# Fitting an antibody to a YhbY-family protein

The surface this antibody covers is mostly helical, mixing greasy side chains with several acidic ones and bordered by loops and the start of the chain. It belongs to a putative RNA-binding protein of the YhbY family from Rhodocyclaceae.

Target sequence: MLDITSEQRRALRARAHGLNPVVSIAQNGLSESVMREIARSLDSHELIKIRVYNDLREEREAYLKAICDQLDAAPVQHIGKLLVVWRPATEETAPTKARPAARRARAEPRRSKRSFQN

Starting heavy and light variable domains: VH: QVQLQQSGPGLVKPSQTLSLTCGISGDSSVTILYYYNWLRQSPSRGLEWLGRTSLGETQTNDYAVSMKSRITINPDTSRNQFSLQLNSVTPEDTAVYYCARSPINLGRKRGQYFDVWGRGTLVTVSS VL: QSVLTQPPSASGTPGQRVTISCSGSSSIIGNTAFNWYQQVPGKPPKLLIYYNNRRPSGVSDRFSGSKSGTSASLAISGLQSEDEADYYCEAFDPSLNEAVFGGGTKLTVL

Residues are numbered sequentially along each chain, without an antibody numbering scheme. At the outset, heavy CDR-H1 lies against target L30, M35, A62, Y63 and A66, CDR-H3 forms backbone hydrogen bonds with target Q70, and the light chain meets target M1, L2 and D72.

Every structure and outcome here is computed, and none is confirmed by experiment. Each step is compared with the working design, the best one so far.

## Heavy G107→R

Is heavy G107→R likely to hurt the interaction? No, it is predicted to help, and it enters the working design.

In CDR-H3, the glycine makes a backbone hydrogen bond with target Q70. Arginine gives this up and rests against target D72 and R87, despite sharing the latter's charge. The pose shifts: heavy R108 leaves target R87 for a salt bridge with D72, and heavy I104 reaches target Q70. The gain may owe as much to this rearrangement as to the new side chain.

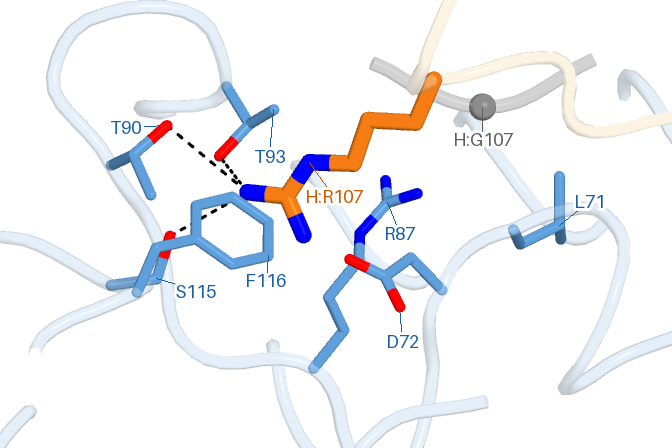
Heavy G107→R near target L71, D72 and R87, with the old residue gray, the new one orange and the target's residues blue. The close-ups each come from a single predicted structure, whose polar contacts are dashed; some don't hold up in repeat predictions, and the text doesn't count them.

## Heavy I104→K

Does heavy I104→K enhance affinity, reduce it or leave it alone? It is predicted to reduce it, so isoleucine stays.

This CDR-H3 residue trades contact with target Q70 for a salt bridge with target E32, while heavy Y113 loses its hydrogen bond to target D69. In this setting, the new charge pair apparently cannot cover those losses.

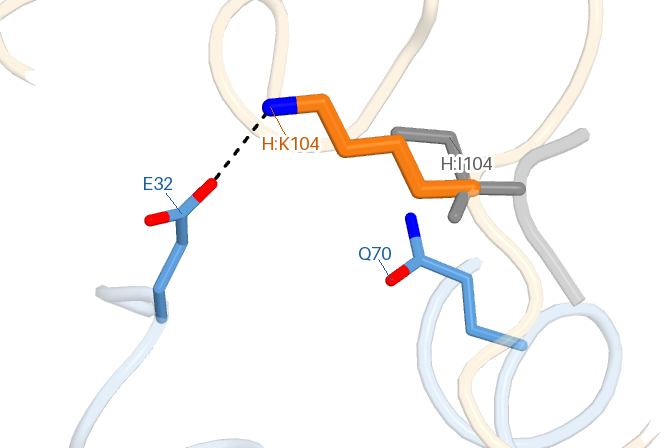
Heavy I104→K with target E32 and Q70.

## Heavy P103→A

What happens to binding with heavy P103→A? It is expected to go down, and proline is retained.

The CDR-H3 proline sits against target D69, whereas alanine finds no lasting contact. Heavy L33 also loses target M35, and heavy I104 loses Q70. Proline restricts the backbone, so it may hold the loop in a useful shape.

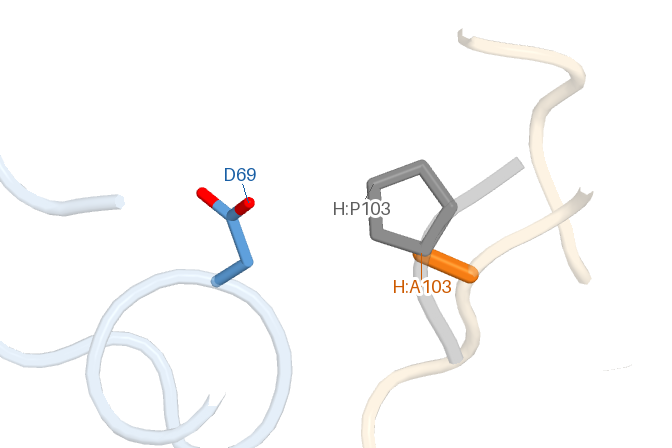
Heavy P103→A with target D69.

## Light Y50→L

Can light Y50→L be regarded as beneficial? No, it is modelled as detrimental and is dropped.

This framework tyrosine hydrogen-bonds to the backbone of target M1. Leucine has no polar group to offer and only grazes M1, which probably contributes to the decline. Heavy I104 also slips off target Q70.

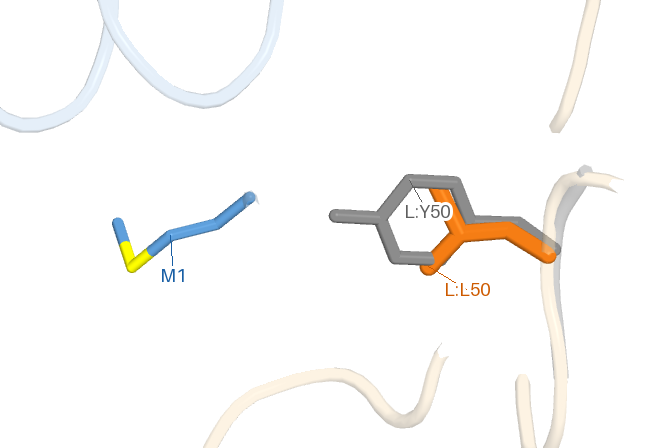
Light Y50→L with target M1, the old binder laid onto the new pose.

## Heavy L33→F

Is the heavy L33→F variant worse at binding than the working design? No, it is predicted to be far better and takes its place.

In CDR-H1, leucine touches target L30 and M35 and makes a backbone hydrogen bond to Q70. Phenylalanine loses that bond but spreads across target L30, S31, E32, M35 and A66. Meanwhile, heavy I104 exchanges its packing against Q70 for a backbone hydrogen bond. The broad, flat ring seems to fill this partly hydrophobic patch more completely.

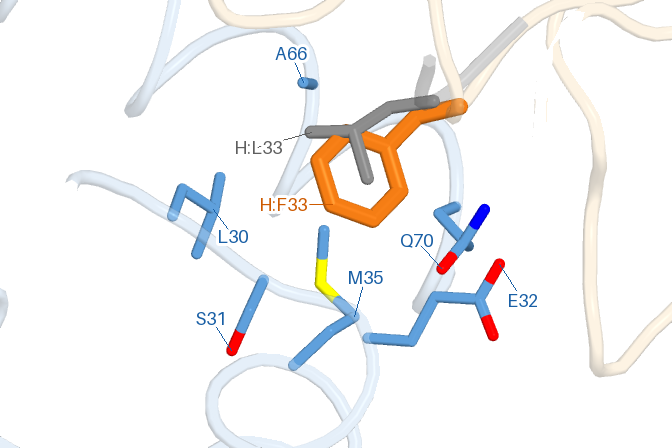
Heavy L33→F among target L30, S31, E32, M35, A66 and Q70.

## Heavy R107→V

Would heavy R107→V harm the interaction? No, predicted binding stays about the same, and arginine remains.

Valine gives up contact with target R87, along with the like-charge pairing, and settles against target L71 and D72. Heavy F33 gains contact with target Q70. This suggests that the earlier benefit of replacing glycine does not require a positive charge.

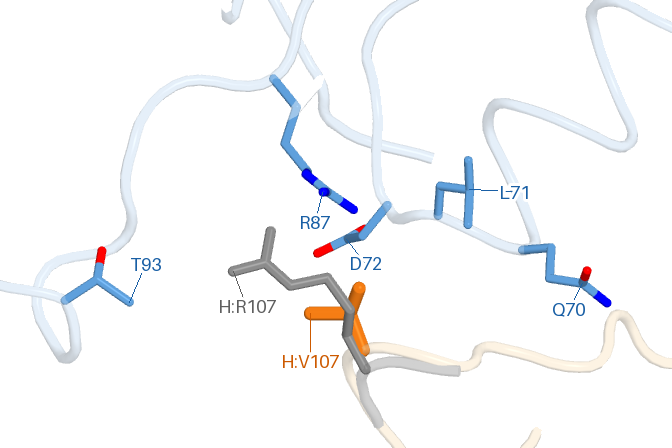
Heavy R107→V near target Q70, L71, D72 and R87.

## Heavy F33→I

Is heavy F33→I favorable, unfavorable or neutral for affinity? It is predicted to be strongly unfavorable, so phenylalanine stays.

The variant has no reliable pose, leaving no new contacts to compare with the ring's hold on target L30, M35 and their neighbors. Isoleucine is smaller and branches near the backbone, so hydrophobicity alone appears insufficient here.

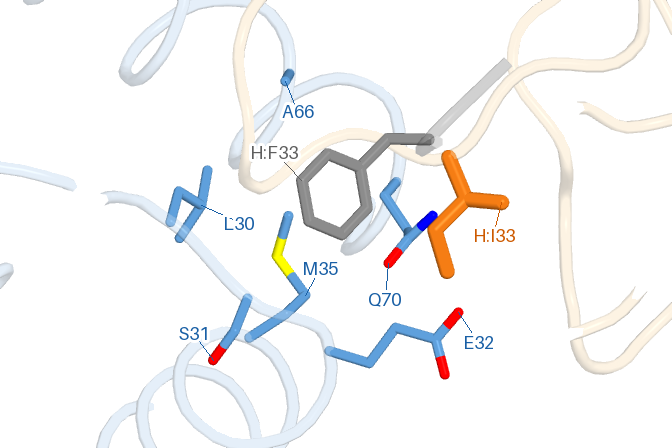
Heavy F33→I laid onto the earlier design's pose, near target L30, M35 and A66.

## Heavy L106→I

Where does binding go with heavy L106→I? It is expected to stay put, and leucine is kept.

Both residues lean on target Q70 and share a backbone-to-backbone hydrogen bond with it, which needs no particular side chain. Isoleucine adds contact with target L71, but heavy I104 loses its bond to Q70, perhaps evening things out.

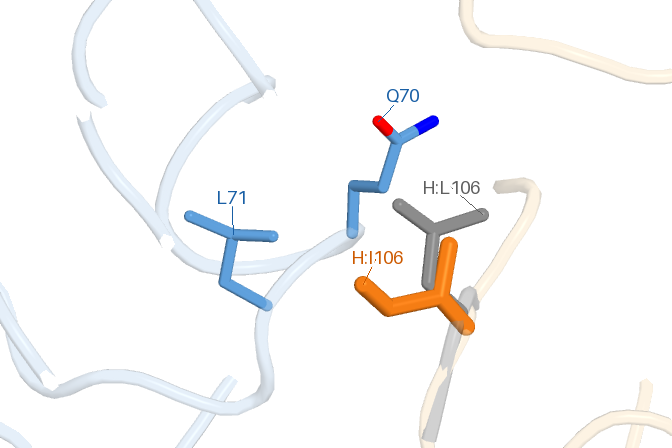
Heavy L106→I with target Q70 and L71.

## Light Y51→P

Does light Y51→P benefit engagement of the target? No, it is computed to be inconsequential and is left out.

The CDR-L2 tyrosine only brushes target D72, and proline only brushes D3. The pose moves, however. Among other changes, heavy Y34 gains a hydrogen bond to target K65, heavy N105 switches its bond from target D69 to D72, and heavy D27 leaves target A62. These exchanges seem to cancel.

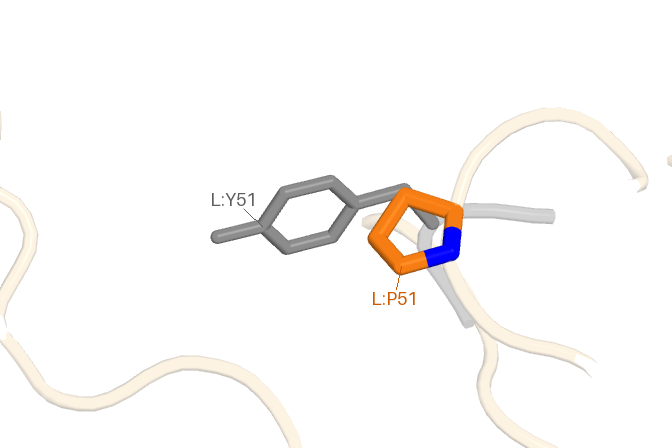
Light Y51→P with the old binder laid onto the new pose and no target residue close enough to draw.

## Heavy S29→N and G56→S

Do heavy S29→N and G56→S together bind worse than the working design? No, they are predicted to bind better, and both are carried forward.

In CDR-H1, serine touches target Y63. The longer asparagine keeps that contact, reaches target E59 and hydrogen-bonds to its backbone. Position 56, in CDR-H2, merely skims target E32 before and after. The new bond is a plausible contributor, but neither replacement is tested alone, so neither can take the credit.

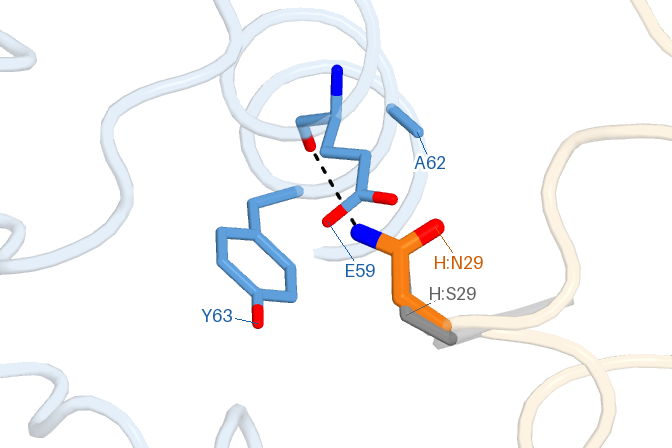
Heavy S29→N with target E59, A62 and Y63.

## Light Y51→I

Is light Y51→I likely to weaken the interaction? No, the prediction is about the same, and tyrosine stays.

Neither residue keeps a steady contact with the target. Together with the proline result, this suggests a tolerant position.

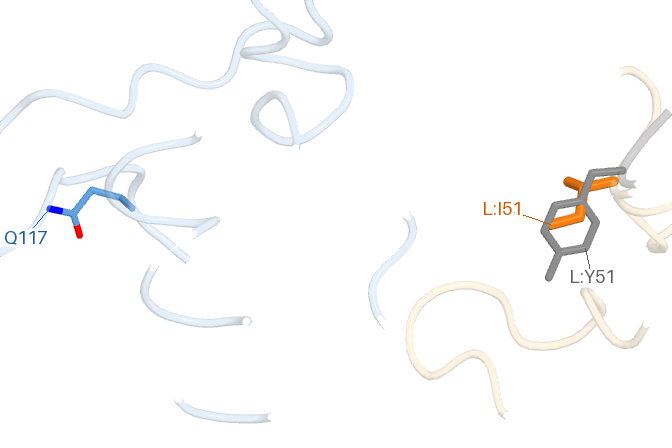
Light Y51→I with target Q117.

## Light R54→N

How should light R54→N be classed for affinity? It is predicted to lower it and is set aside.

The CDR-L2 arginine forms a salt bridge with target D72, hydrogen-bonds to the backbone of M1 and lies against M1 and D3. Short, neutral asparagine scarcely reaches M1 and D3. Heavy N105 gains a hydrogen bond to D72, apparently too little to replace arginine's reach and charge.

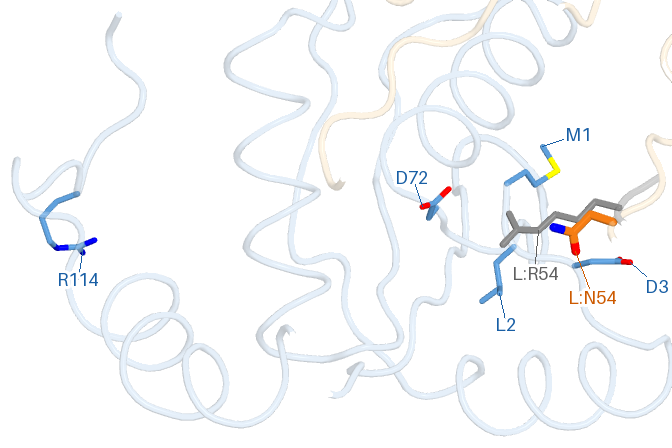
Light R54→N near target M1, L2, D3 and D72.

## Heavy I104→K and light N31→R

What becomes of binding with heavy I104→K plus light N31→R? It is expected to hold level, and neither is adopted.

Lysine loses isoleucine's backbone hydrogen bond to target Q70 and just grazes D69 and Q70. Light position 31, in CDR-L1, has no persistent contact either way. The contacts do not explain why lysine is tolerated this time, and both the working design and the accompanying replacement differ from before.

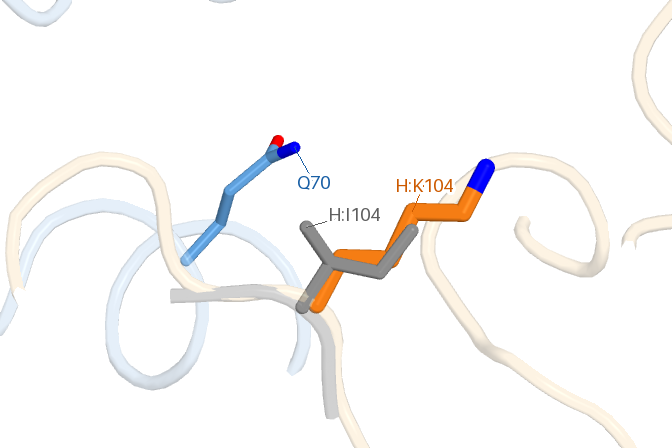
Heavy I104→K with target Q70.

## Heavy Y113→T

Can heavy Y113→T count as an improvement? No, it makes little predicted difference, so tyrosine remains.

Threonine loses this CDR-H3 tyrosine's hydrogen bond to target D69 and makes no stable contact of its own, while heavy R107 gains contact with target D72. The bond appears dispensable here.

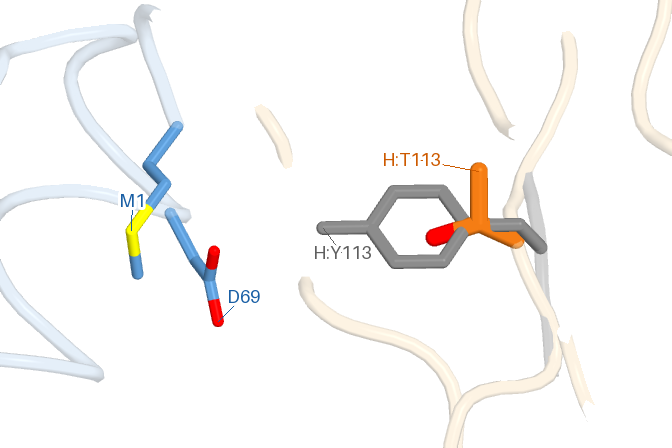
Heavy Y113→T with target M1 and D69.

## Light T32→S

Is the light T32→S variant a weaker binder than the working design? No, they are modelled as comparable, and threonine stays.

Neither CDR-L1 residue holds on to the target, so removing a methyl group plausibly matters little. Heavy R107 again picks up target D72, without a clear benefit.

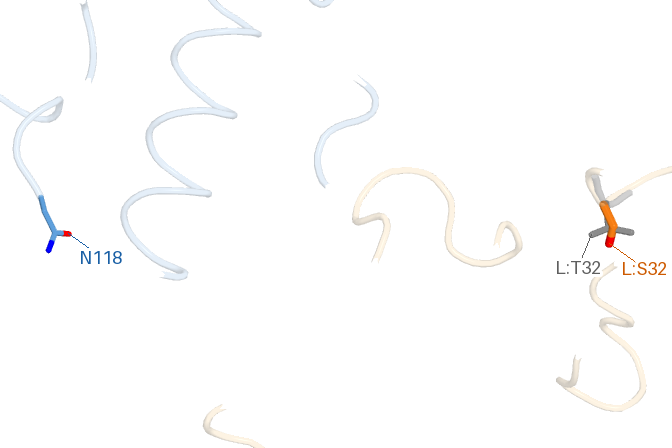
Light T32→S with target N118.

## What this target wants

The best design carries heavy S29→N, L33→F, G56→S and G107→R, with the light chain unchanged. It is predicted to bind far better than the start, with a confidently modelled interface.

Final sequences: VH: QVQLQQSGPGLVKPSQTLSLTCGISGDSNVTIFYYYNWLRQSPSRGLEWLGRTSLSETQTNDYAVSMKSRITINPDTSRNQFSLQLNSVTPEDTAVYYCARSPINLRRKRGQYFDVWGRGTLVTVSS VL: QSVLTQPPSASGTPGQRVTISCSGSSSIIGNTAFNWYQQVPGKPPKLLIYYNNRRPSGVSDRFSGSKSGTSASLAISGLQSEDEADYYCEAFDPSLNEAVFGGGTKLTVL

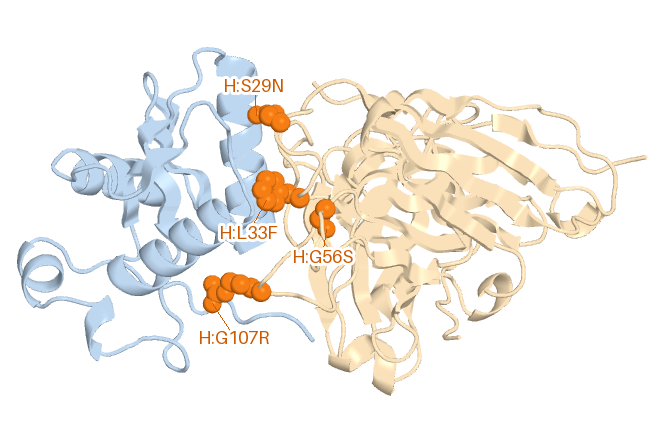
The final complex, with the target pale blue, the binder pale orange and side chains that differ from the start as orange spheres.

The predictions favor a broad aromatic ring at heavy 33, covering the patch around target L30, M35 and A66. Nearby, they favor asparagine at heavy 29, reaching target E59 and Y63, though only as tested with serine at heavy 56.

In CDR-H3, they favor proline at heavy 103 against target D69, backbone hydrogen bonds from heavy 104 and 106 to target Q70, and arginine or valine over glycine at heavy 107. Target D72 pairs with two arginines, heavy R108 and light R54, and the latter joins light Y50 in bonding to the backbone of target M1.

The replacements to avoid, by these predictions, are isoleucine at heavy 33, alanine at heavy 103, and those that strip light 50 or 54 of their long, hydrogen-bonding side chains. Lysine at heavy 104 brings no computed gain, even with a salt bridge. Light 32 and 51 and heavy 106 and 113 tolerate the alternatives tried.